Student: What are we starting from?

Tutor: The target is a RinA-family phage transcriptional activator from Desulfosporosinus: MQTIRRLNQYPEDKKRLCILTAQLEREQPKLTAGYSLTPGGDKISDQTGGIAAKRWETSQEIKECTLRIEEIDIILAGFEEDEKKLIELRYFSKHNYDWWVAEQVNLSLRTYYRVRDELVAEAAVLLGLYRRDQVRA

The starting binder is an antibody Fv: VH: EVQLVQSGAEVKKPGESLRISCKGSGYNFTDYIISWVRQMPGKGLEWMGRIYPEDSETNYSPSFQGHVTLSADKSISTAYLQWSSLKASDTAIYYCARGEESLDSPPKSWGQGTLVTVSS VL: DIQMTQSPSSLSASVGDRVTITCRASQSIKLLLNWYQQKPGKAPKLLIYADDLLQSGVPSRFSGRLSGTDFTLTISSLQPEDFATYYCQQSFSDVPTFGQGTKVEIK

Here is the predicted structure of the unmutated complex.
């Protein structure tokens, strides 16, 4: 189930990466790094610190989103072109019919269900291997 | 294990509003279509509509379009079936059922049903 | 909407009998026909999908078949737990309609 979730989210993860990258460009720090003129009046420092913390959070989200995208890209790179098309039509495009996807990839409905499930199972294995390598590194 | 747990039985009068719920567990709620099926007393099954919880896209049977509203709250993995004004003919058992993301996926998991009784 | 006509509306049979239920669509639905079993007070249970594909955990005495324009559900040797109401459903269109149901009763 986690593998299907990752496939379903892949298009949104790609959009989110674009949004987060644009957000990081808008959150540029100002060159007015100033001391508070009085104790407890650190508004300039608070604004600069607030912007830096927000940029750090956005950067962390970019790293996480990029990792999720890379994992799916690596999995897809191991699939044949028709297999990629099946995954794209079934999981990256919402609200499709299985019978229609089967027609697009030239499979009988019975064969389509078997191939679809085999591809998801293979993706789950590859995702598990990729995560194990990340932990060791 | 996939489970769909529906809210309890309701007794209502014509003209009242009602919202019944279907809480999904054991899977990622936003990845799967939820369908609603009506069964009037002593009658067969009637498909009412479905919702895709990720984006709240809905499709309704023409018989129910404009009479009921389907919605979902992703944060609590719950789908809803709602009437703004109940009729006596809405007396029935209502099932929620989960298919896969594809629109032609047959529902494999069903809620236990919610009995709605509408009478004066 | 696609009309699903199921026959018979009811039948009586004995344990061990071969039972056949027929479902016909008002227009082409390709092979996208599902069969459900429902017992009193219970939610429906999927038996067969896509005409002849047996759902996991369903006994092999249940089978589906398309012959001409008729989809059929066959129970090869009726068991005591098979006394129930059976529904077909097309899942080809965006309004996946059910048949009227067939009640299978003990003789």

Numbering runs sequentially along each chain. Binder residues carry VH or VL, and unlabelled residues are the target's. The structures and binding effects here all come from prediction rather than measurement.

Student: Where does the antibody sit?

Tutor: VH meets helical residues R5, N8 and R90, the loop from K94 to Y97, and D98 and W99 at the start of the next helix. VL covers W99, E103, L109, R110 and Y113, all in helices.

Student: What does VH T30->W do in CDR-H1?

Tutor: The threonine has no consistent contact with the target. Tryptophan is predicted to strengthen binding, and this design becomes the baseline. The ring only grazes R5. It may cover a little of the arginine side chain, though so light a contact is a thin explanation.

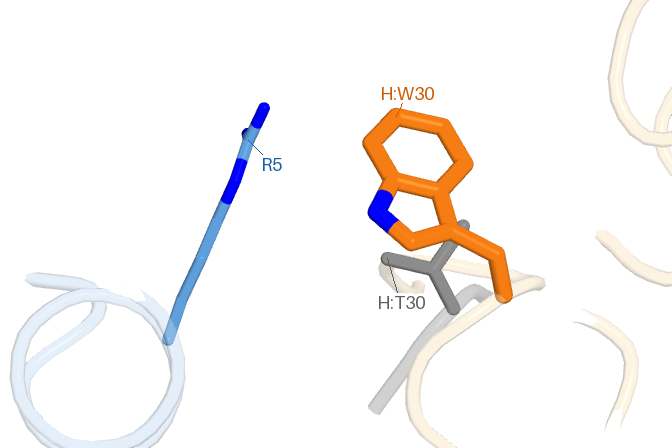
VH T30->W beside R5, with the old side chain gray, the new one orange and target residues blue. In every panel, a dashed line is a polar contact in that particular model; some don't hold up in repeat predictions, and the text doesn't count them.

Student: And VL L32->M, in CDR-L1?

Tutor: The leucine rests against W99 and L109. The substitution is computed to be favorable and is carried forward. Methionine keeps both partners, while VH Y27 now touches M1 and the VL F92 backbone hydrogen-bonds to W99. A flexible, unbranched chain may fit this hydrophobic patch more comfortably.

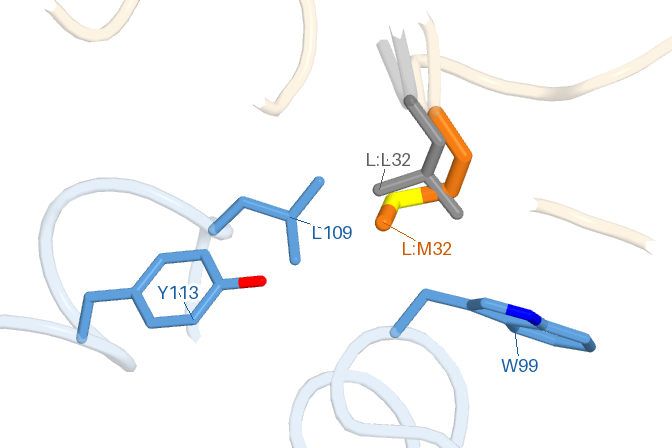
VL L32->M with W99, L109 and Y113.

Student: How about VH L103->I, in CDR-H3?

Tutor: This leucine lies against H95 and Y97, and its backbone hydrogen-bonds to that of N96. Isoleucine is predicted to leave binding about the same, so the baseline stays. Those contacts survive, although VH Y27 leaves M1. The target loop seems indifferent to where the side chain branches.

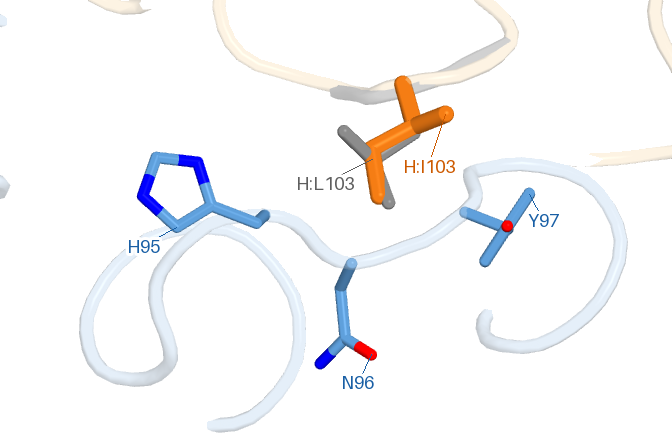
VH L103->I with H95, N96 and Y97.

Student: What happens next door with VH D104->Y?

Tutor: The aspartate nestles against Y97, D98 and W99 and hydrogen-bonds to the backbone of the last two, despite sitting near the negative charge of D98. Tyrosine is predicted to impair binding severely and is dropped. The complex can no longer be modelled reliably. Backbone NH groups at the start of a helix welcome a carboxylate, so tyrosine probably removes a cap that holds the antibody in place.

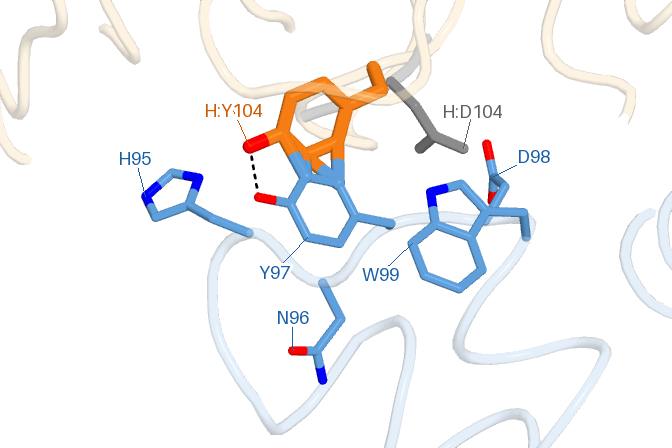
VH D104->Y with the target stretch from H95 to W99.

Student: What about VH Y52->Q, in CDR-H2?

Tutor: In the baseline, the tyrosine leans on H95. Glutamine is predicted to be harmless but no better, and it is not kept. It still touches H95, suggesting that a ring is optional here. The salt bridge from VH E54 to K94 and the hydrogen bond from VH D55 to H95 disappear at little apparent cost.

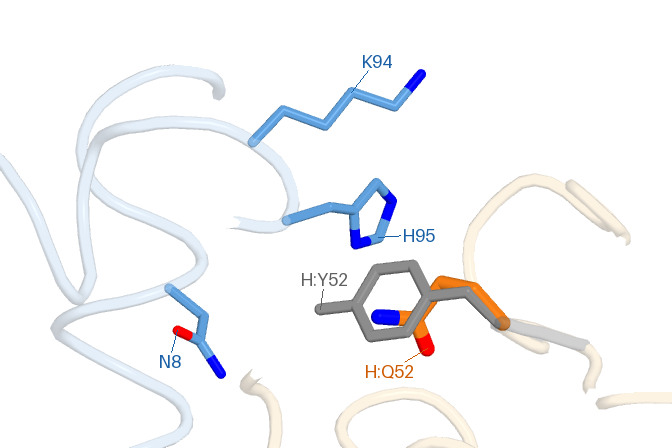
VH Y52->Q with N8, K94 and H95.

Student: What comes of VL L53->D, in CDR-L2?

Tutor: The leucine packs against R110 and Y113. Aspartate is predicted to weaken binding greatly, so leucine remains. The new residue forms a salt bridge with R110 but loses the packing, and VH E100 loses its salt bridge with R116. An exposed ion pair probably cannot repay the lost nonpolar cover, especially as VL D52 already offers R110 a negative charge.

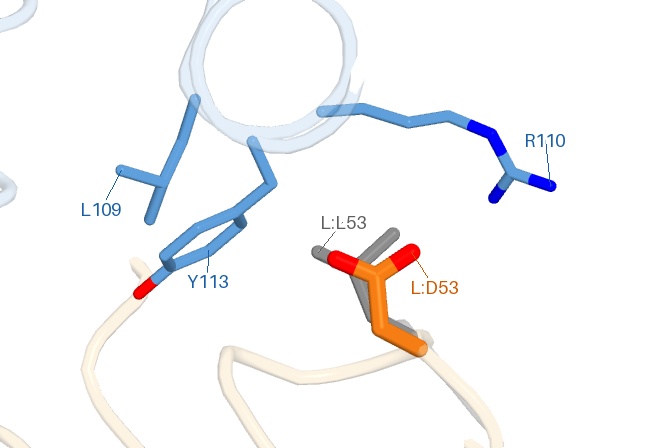
VL L53->D with L109, R110 and Y113.

Student: How does VH G99->S + VH S102->A fare in CDR-H3?

Tutor: The glycine makes no lasting target contact, and the serine hydrogen-bonds to D98. Together the substitutions are predicted to boost binding, and both enter the baseline. VH S99 still has no regular partner, while VH A102 packs against R90 and D98. Elsewhere, VH D31 gains a hydrogen bond to N8 and VH Y27 leaves M1. Serine may restrain the loop, or alanine may fit better, but neither can be credited alone.

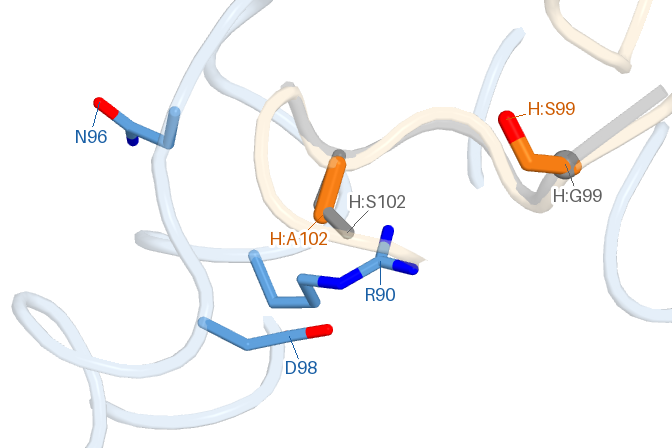
VH G99->S + VH S102->A with R90, N96 and D98.

Student: And VH D104->L?

Tutor: The aspartate still sits against Y97 and bonds to the backbone of D98 and W99. Leucine is computed to be highly unfavorable and is discarded. No trustworthy binding arrangement emerges. Leucine branches like aspartate but cannot accept hydrogen bonds, which suggests that a similar shape is not enough.

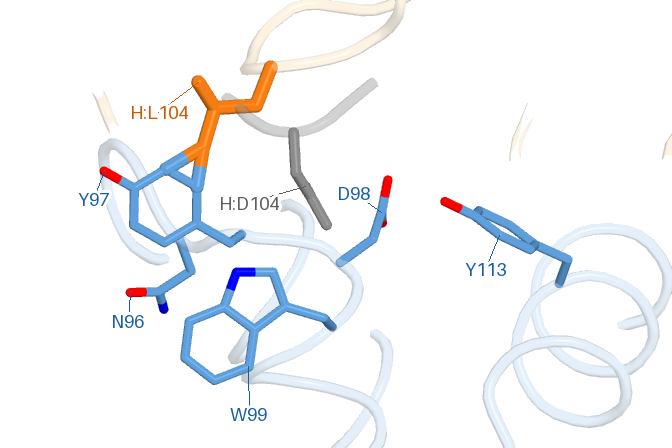
VH D104->L with N96, Y97, D98, W99 and Y113.

Student: What does VH L103->P do?

Tutor: The leucine has its packing on H95 and Y97 and its backbone bond with N96. Proline is predicted to improve binding, giving a new baseline. It keeps the packing but gives up that bond. VH D31 gains contact with I4 and a hydrogen bond to the R5 backbone, and VH E54 pairs with R5, while VH E101 and VH A102 let go of R90. Proline may hold CDR-H3 in a suitable shape, as neither leucine nor isoleucine would.

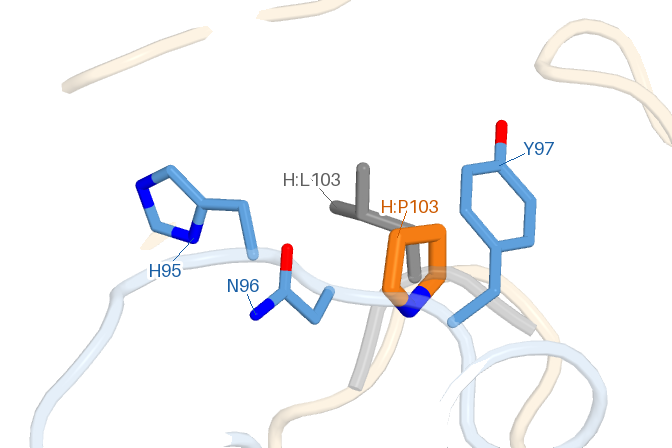
VH L103->P with H95, N96 and Y97.

Student: What of VH D104->H on this baseline?

Tutor: The aspartate has the same packing and hydrogen bonds at the start of the helix. Histidine is predicted to diminish binding sharply and is set aside. The antibody's placement becomes uncertain. Although polar, histidine is larger and lacks the negative charge, so it is probably a poor cap.

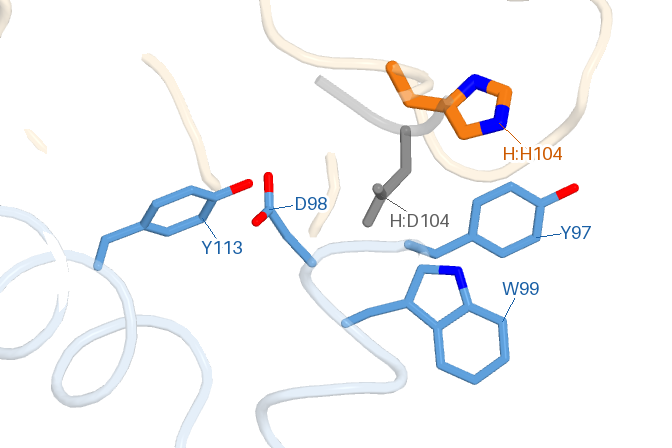
VH D104->H with Y97, D98, W99 and Y113.

Student: And VH D104->W?

Tutor: This replaces the same aspartate beside Y97, D98 and W99. The design is predicted to weaken binding drastically, leaving the baseline unchanged. There is no dependable model to inspect, but the indole may be too bulky, and it has no oxygen to accept the backbone hydrogen bonds.

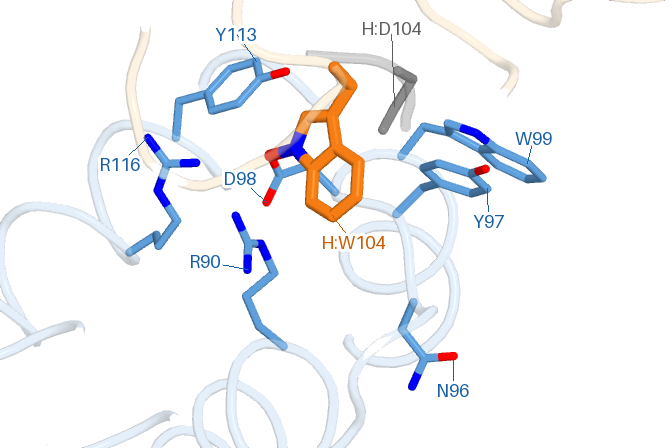
VH D104->W with R90, N96 through W99, Y113 and R116.

Student: How does VL F92->Y do in CDR-L3?

Tutor: The phenylalanine rests on W99. Tyrosine is computed to be roughly neutral and is not adopted. It keeps that packing and adds a hydrogen bond from its backbone to W99. The shared ring seems to do the work, with the hydroxyl adding little.

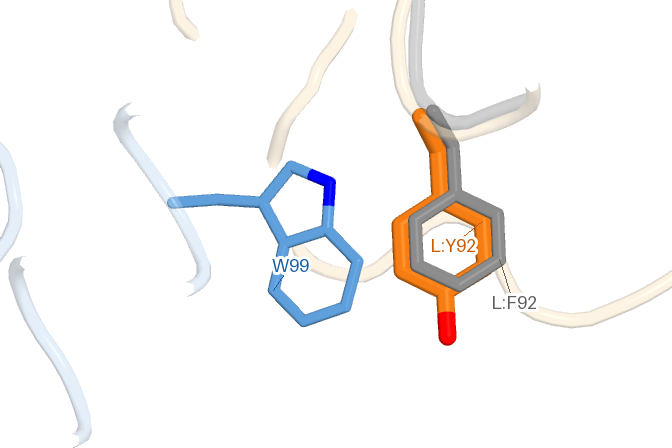
VL F92->Y with W99.

Student: What about VL K30->H, in CDR-L1?

Tutor: The lysine lies along W99 and forms a salt bridge with E103. With histidine, predicted binding hardly changes, so lysine stays. Contact with W99 remains while the salt bridge goes, suggesting that this ion pair contributes little.

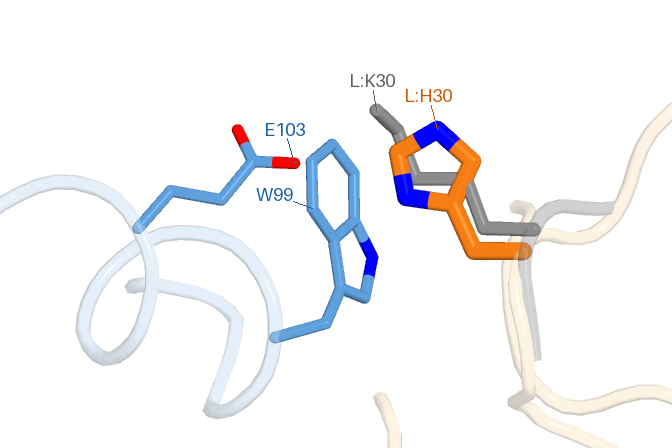
VL K30->H with W99 and E103.

Student: And VL Y49->F, in the framework?

Tutor: The tyrosine packs against Y113. Phenylalanine is predicted to be harmless, with no gain, and the baseline stands. It meets Y113 too, so the hydroxyl appears dispensable.

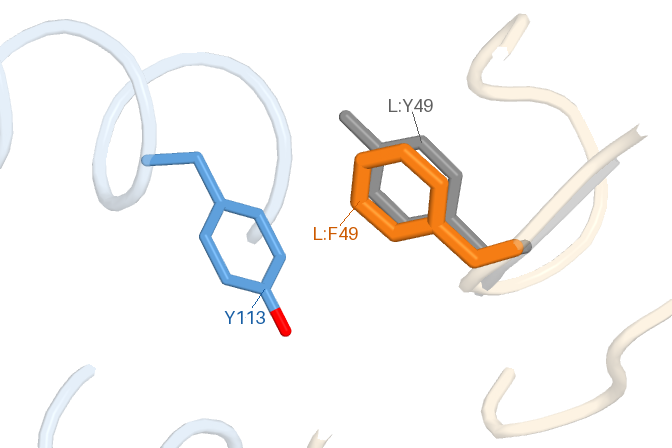
VL Y49->F with Y113.

Student: What happens with VH D104->F?

Tutor: The aspartate again starts out against Y97 and bonded to the backbone of D98 and W99. Phenylalanine is predicted to be very harmful and is rejected. The bound arrangement is left unresolved. Like the other replacements here, it adds bulk and removes the carboxylate, so the two causes cannot be separated.

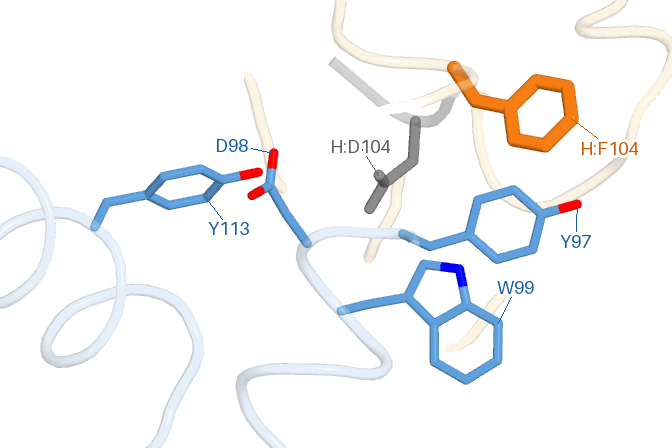
VH D104->F with Y97, D98, W99 and Y113.

Student: Which design is best overall?

Tutor: The one combining VH T30->W + VH G99->S + VH S102->A + VH L103->P + VL L32->M. It is predicted to bind far more strongly than the start, and its interface is modelled with confidence.

Its sequence is: VH: EVQLVQSGAEVKKPGESLRISCKGSGYNFWDYIISWVRQMPGKGLEWMGRIYPEDSETNYSPSFQGHVTLSADKSISTAYLQWSSLKASDTAIYYCARSEEAPDSPPKSWGQGTLVTVSS VL: DIQMTQSPSSLSASVGDRVTITCRASQSIKLMLNWYQQKPGKAPKLLIYADDLLQSGVPSRFSGRLSGTDFTLTISSLQPEDFATYYCQQSFSDVPTFGQGTKVEIK

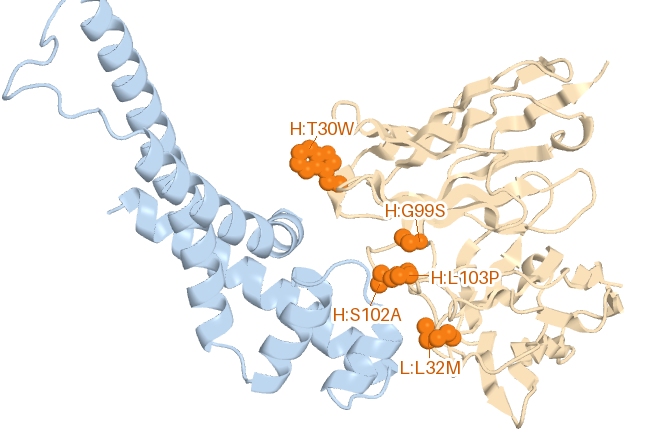
The whole final complex, with the target pale blue, the binder pale orange and side chains that differ from the start as orange spheres.

Student: So what does this target want from a binder?

Tutor: Above all, the predictions favor aspartate at VH 104, against the backbone of D98 and W99, and leucine at VL 53, covering R110 and Y113. They also favor methionine at VL 32 against W99 and L109, proline at VH 103 against H95 and Y97, tryptophan at VH 30 near R5, and VH S99 together with VH A102.

Acidic residues meet R5, K94, R110 and R116 in the final model, though their individual worth is untested. There is latitude at VH 52 and VL 30, and either phenylalanine or tyrosine serves at VL 49 and VL 92. The predictions argue against aromatic or hydrophobic replacements at VH 104, and against trading the packing at VL 53 for a salt bridge.